# A nanobody against hypoxic response protein 1

The target is the archaeal hypoxic response protein 1, or possibly one domain of it: MSGGLARLVKDVMTREVLAVSPSTSVYRTAILMAERGVGSCVILSDEKLVGIVTERDFVRRVLAKGLPPRRTRVEKIMTSPVTVIGENATLEEAIEVMADQNVKRLVVVGDSGVTGIISVSDLIKVMGKTEADLSRLPRIFLARETER

The starting nanobody, numbered sequentially along its chain, is: QVQLVESGGGSVQAGGSLRLSCAASGKPLSEYNVGWFRQAPGKEREGVAALNYETDLRYYADSVKGRFTVSLDNAKNTVYLQMNSLKPEDTALYYCAAYDNTKLLSLRPEDYDYWGQGTQVTVSA

Folding the sequences together gives this model.
């Protein structure tokens, strides 16, 4: 079998994970995300993964709705439950879960809890941008990346 | 290099309260995940409470939830453990510890890089 398709989620994932509590304001969460240079943040309650927010969620669920960022708790606009994947899963398994659940990010879990986040952007970077590399990605992912 | 010194330990009757302090020097504690750990004789060191000041995350062991509170005074570069409703099973040597706050907050001792020398807490029946 071809060995070039056997990469694991843990080999590709973003390891720096920003986490906040459910009561953290949207405003504070956005500042932390900007300072860390990350596009998403997980929400943990008592060490348990309870949600995820993205930059897109801030636009759609806060700004477009006219909610006050300083008084809106992140738990009010987070996505829950969170779609997860094991760190030892293959990239193909991750792509299938993303497609099946219609999500662009998966929270990666290991024996000790959250270990990373894997995104469509991470997959594109590893697989390159050539048409040969991109033939392995579902077309729905590619259409979303090329739309304005 | 952050250096940590615990204080505030002592003897108290069951039901009493104590407040432990952990003063840090060298680097601000706001740059670290900070935890409190304890070790009774013949037992493994266990996590009690942990705090990430930047993200406002706090974790507590199930055995202390509702009784213990961790906090940080950034101006004094000191983390506290307020221990209320103390029980004899809380008797232990208590340690303050820290590690890089860009990693996720943890109650596992193996995740911590810098350790104080400990302060004894004894709770009598």

All structures here are computed, and the effects on binding are estimates drawn from them, untested by experiment.

## CDR2 positions 59 and 57

Against the target, the Y59F variant is predicted to perform better than the starting design. The binder's Tyr59 lies against the target's Glu47, whereas Phe59 also reaches Leu44 and Asp46. Next door, the framework residue Tyr60 gains a backbone hydrogen bond to the target's Asp46. Removing the hydroxyl probably lets the ring settle closer to this patch. Y59F becomes the reference, the design on which further mutations are built and judged.

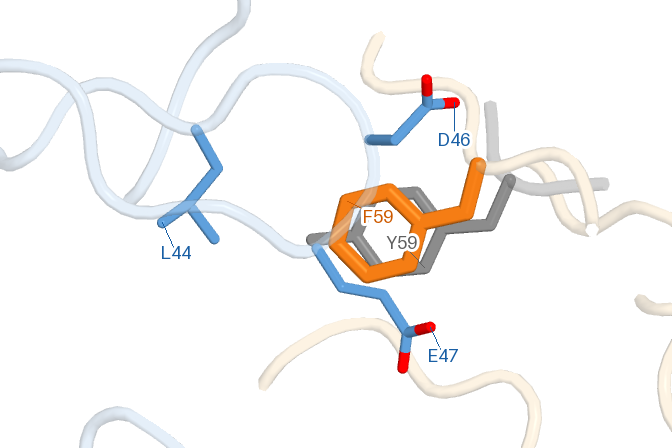
Y59F beside the target's Leu44, Asp46 and Glu47, with the old side chain in gray, the new one in orange and target residues in blue. Here and below, any dashes link polar atoms that lie close in one sampled model; the text goes by what most predictions agree on, which may be fewer bonds.

With L57I present, the binder's hold is expected to loosen greatly. Leu57 covers the target's Ala19, Val20, Ser21 and Leu44, but Ile57 keeps only Ala19 and Val20. Phe59 also loses Leu44, and the Tyr60 hydrogen bond disappears. Isoleucine is just as hydrophobic but branches nearer the backbone, so shape seems to be what matters. Leu57 stays.

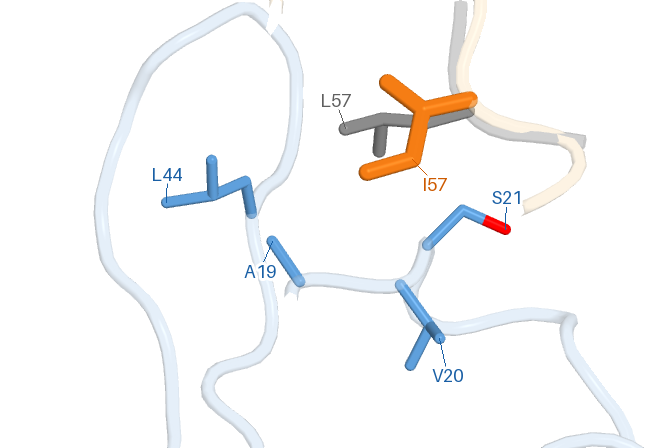
L57I with the target's Ala19, Val20, Ser21 and Leu44.

## Around the target's Glu47 and Ser112

Predicted binding by the L107R variant surpasses that of the reference. In CDR3, Leu107 only grazes the target's Glu47, while Arg107 forms a salt bridge with it. A long, positively charged side chain is a natural partner for a carboxylate, and this pairing likely explains the gain. The reference is now Y59F/L107R.

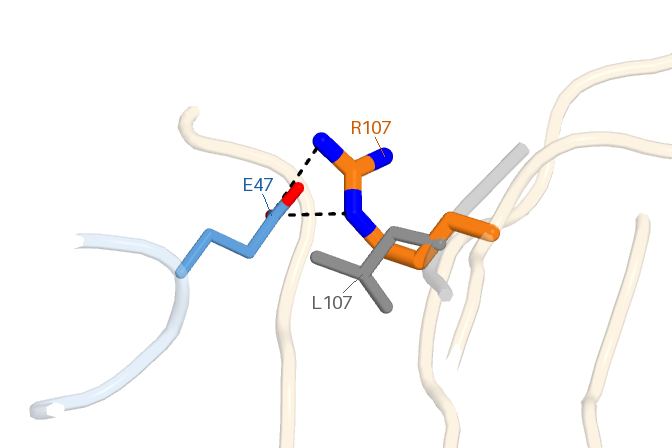
L107R with the target's Glu47.

Carrying R107H, the binder is expected to attach much less firmly. His107 still rests against Glu47 and makes side-chain and backbone hydrogen bonds with it, but the salt bridge is gone. Histidine is shorter and mostly uncharged at neutral pH, which suggests that hydrogen bonding cannot stand in for the charge pair. Arg107 is kept.

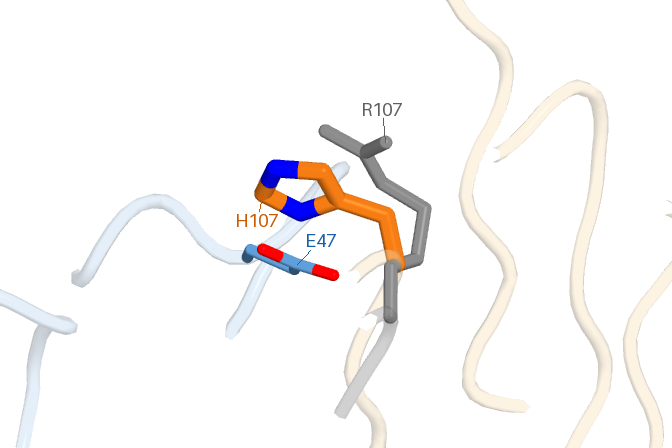
R107H with the target's Glu47.

For F59L, predicted binding moves sharply downward. Leu59 retains the target's Glu47 but gives up Leu44 and Asp46, and Tyr60 loses its hydrogen bond. New contacts elsewhere do not compensate: the binder's Thr55 meets Leu32, Thr102 meets Glu16, and Asn101 makes a backbone hydrogen bond to Arg36. Leucine apparently cannot span the surface that the flat phenyl ring covers, and Phe59 remains.

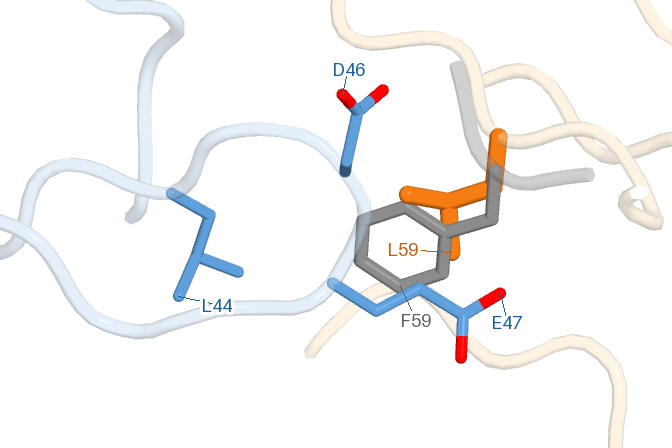
F59L with the target's Leu44, Asp46 and Glu47.

Once R108Y is made, the modeled binder grips the target far more loosely than the reference does. Arg108, in CDR3, hydrogen-bonds to the target's Ser112, whereas Tyr108 simply leans against it. Both Phe59 and Tyr60 also lose their contacts with the target's Asp46, so the cost may extend to the seating of CDR2. The mutation is dropped.

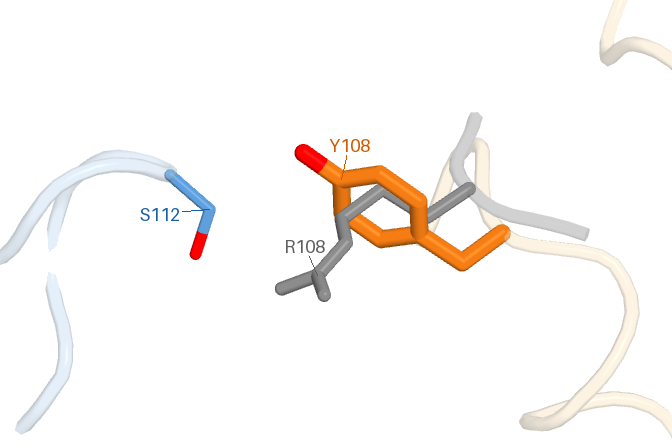
R108Y with the target's Ser112.

The R108F form is also predicted to perform far worse than the reference. Phe108 cannot make arginine's hydrogen bond and hardly reaches Ser112, and Phe59 again parts from Asp46. With or without a hydroxyl, a rigid ring seems a poor substitute for the flexible, charged arginine, which stays.

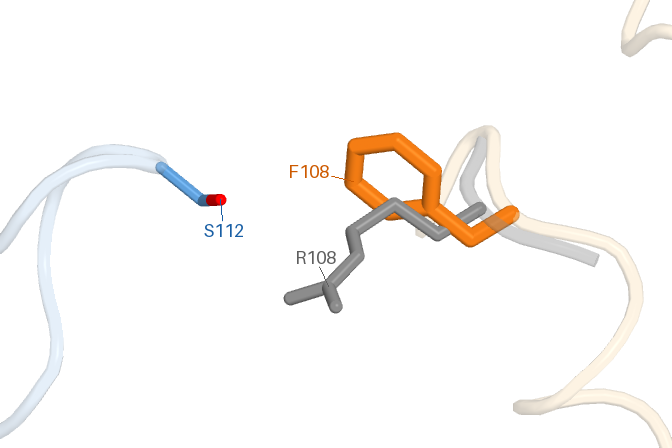
R108F with the target's Ser112.

## Binder positions 56, 59 and 104

With D56S in CDR2, the predicted hold on the target stays about the same. Asp56 merely brushes the target's Ser21, Ser23 and Thr24, and Ser56 brushes Ser21 and Thr24. Both side chains appear too short to engage this polar loop, so exchanging them matters little. The reference keeps Asp56.

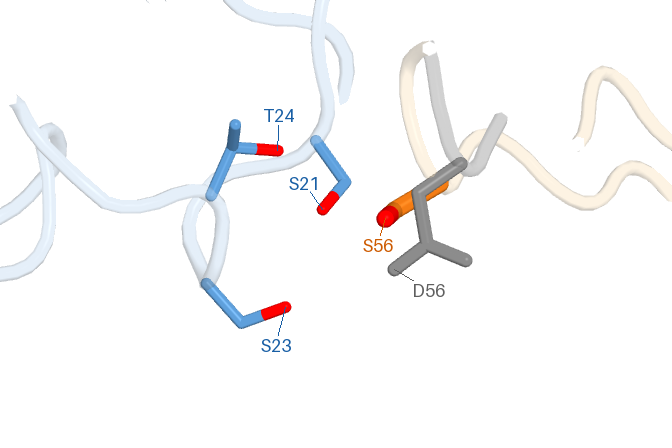
D56S with the target's Ser21, Ser23 and Thr24.

Computed binding by the F59I variant trails far behind that of the reference. Like leucine, Ile59 touches only Glu47, leaving the target's Leu44 and Asp46, and the Tyr60 hydrogen bond is lost. Hydrophobicity alone is evidently not enough here, and the breadth of the ring probably counts. Phe59 is retained.

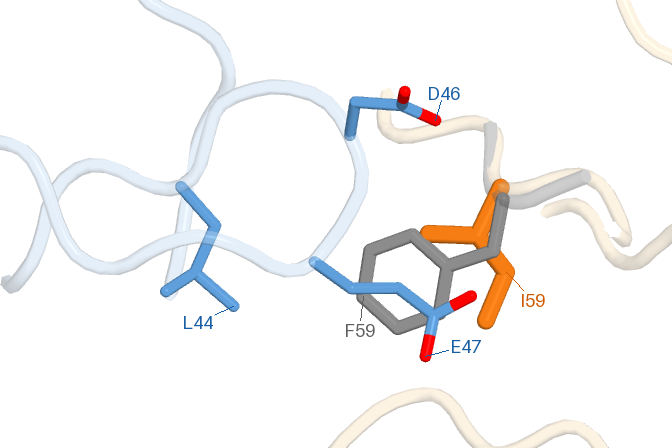
F59I with the target's Leu44, Asp46 and Glu47.

Carrying L104Y, the binder is predicted to attach less firmly. In CDR3, Leu104 sits against the target's Val17 and Val114. Tyr104 keeps these and adds Ala19, so the contacts do not explain the decline. A larger ring with a polar tip may simply suit this nonpolar patch less well. Leu104 stays.

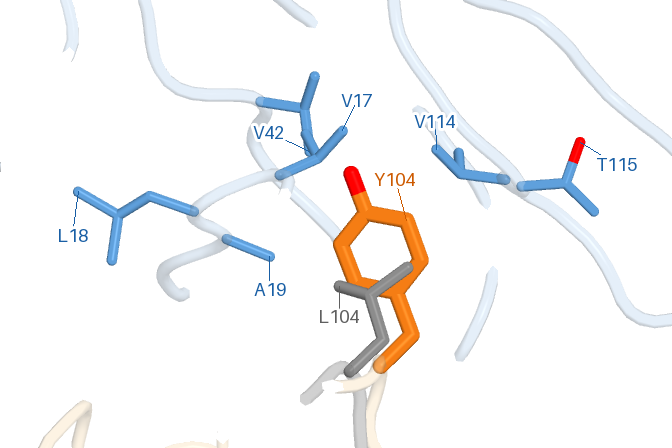
L104Y with the target's Val17, Leu18, Ala19, Val42, Val114 and Thr115.

## CDR2 positions 55 to 57 and CDR3 position 108

For T55R, the predicted direction of binding is downward. Thr55 nestles against the target's Ala19 and Val20. Arg55 trades Ala19 for Leu18 and makes a backbone-to-backbone hydrogen bond with Ser21, while the binder's Thr102 gains a backbone hydrogen bond to Arg36. However, the new arginine also lies near that same positively charged Arg36. Its bulk and the charge repulsion plausibly outweigh the gains, and Thr55 is kept.

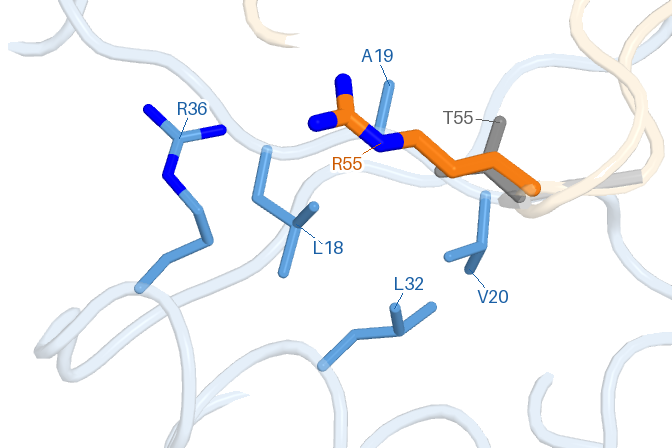
T55R with the target's Leu18, Ala19, Val20, Leu32 and Arg36.

Once L57F is made, the binder is expected to grip far more loosely than the reference. The variant cannot be placed reliably on the target, so its contacts are unknown. Leucine fits among the target's Ala19, Val20, Ser21 and Leu44, and a phenyl ring may be too large for that space. Leu57 remains.

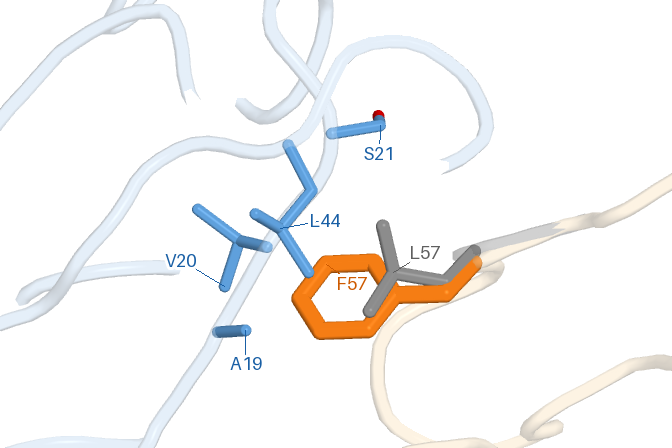
L57F laid onto the earlier design's pose, with the target's Ala19, Val20, Ser21 and Leu44.

The D56E form is predicted to outperform the reference. Where Asp56 only skims the target's loop, Glu56 makes a hydrogen bond to Thr24. The charge is unchanged, so the benefit probably comes from the reach of an extra methylene group, which serine also lacks. The reference becomes Y59F/L107R/D56E.

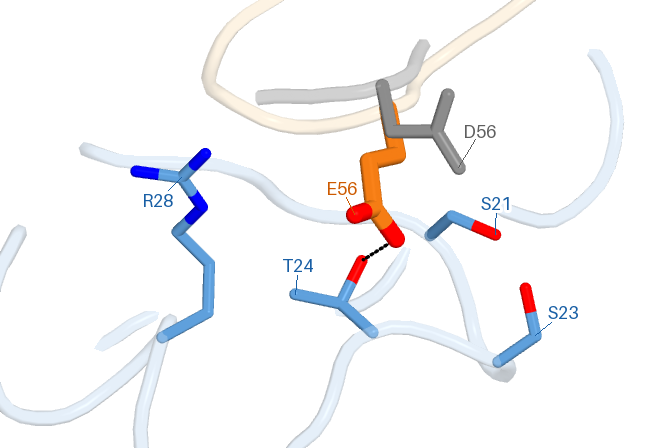
D56E with the target's Ser21, Ser23, Thr24 and Arg28.

With T55Y present, the modeled hold loosens. In this reference, Thr55 contacts the target's Ala19 and Val20 and makes backbone hydrogen bonds with Ser21 and Thr24. Tyr55 exchanges all of these for contact with Leu18 and Leu32 and a hydrogen bond to Arg36. The binder's Glu54 gains a salt bridge with Arg28 and touches Leu32, but also approaches the like-charged Glu35, while Leu57 loses Leu44. As with arginine, a large side chain seems to disturb a close fit, so Thr55 stays.

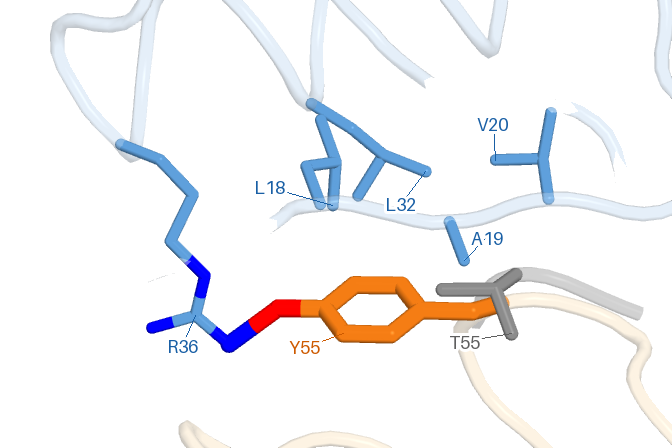
T55Y with the target's Leu18, Ala19, Val20, Leu32 and Arg36.

Predicted binding by the R108H variant falls short of the reference. Here Arg108 makes only glancing contact with the target's Ser112, and His108 has no consistent partner, so a lost hydrogen bond cannot be the whole explanation at this position. Phe59 also loses the target's Leu44. Every replacement of Arg108 costs Phe59 a contact, which hints that the arginine helps position the binder indirectly. It is retained.

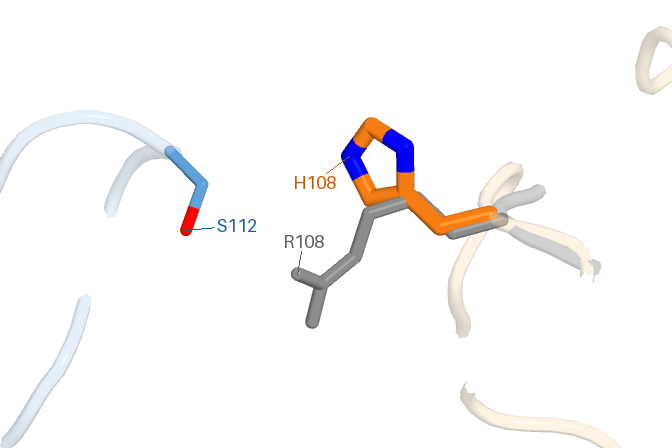
R108H with the target's Ser112.

## The whole interface

The best design overall is Y59F/L107R/D56E, which has a confidently modeled interface and is predicted to bind far better than the starting nanobody.

Its sequence is: QVQLVESGGGSVQAGGSLRLSCAASGKPLSEYNVGWFRQAPGKEREGVAALNYETELRFYADSVKGRFTVSLDNAKNTVYLQMNSLKPEDTALYYCAAYDNTKLLSRRPEDYDYWGQGTQVTVSA

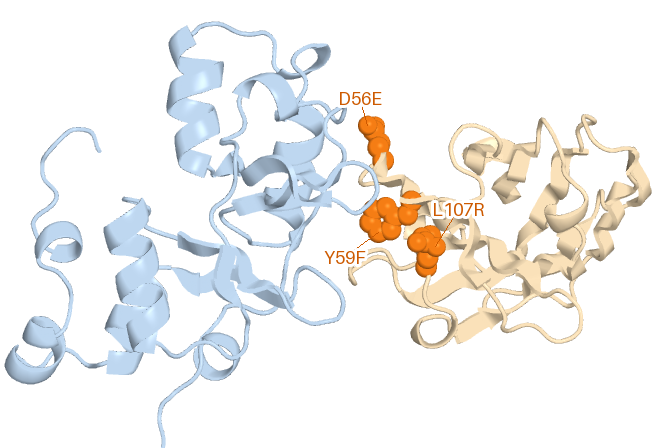
The final complex, with the target in pale blue, the binder in pale orange and the side chains that differ from the start as orange spheres.

The predictions favor a closely fitted CDR2: a small threonine at 55 against the target's Ala19 and Val20, leucine at 57 reaching across to Leu44, and phenylalanine at 59 covering Leu44, Asp46 and Glu47. Polar contacts surround this core. Position 56 does best with a side chain long enough to hydrogen-bond to the target's Thr24, and position 107 with a positive charge for Glu47. The framework's Tyr60 and Lys65 engage the target's Asp46, the latter through a salt bridge, and CDR3's Asn101 and Thr102 meet Arg36, although none of these is tested by mutation. Leucine is preferred at 104, beside the target's Val114, as is arginine at 108.

The changes to avoid, by these predictions, are bulky side chains at 55, isoleucine or phenylalanine at 57, aliphatic side chains at 59, tyrosine at 104, loss of the charge at 107 and aromatic rings at 108.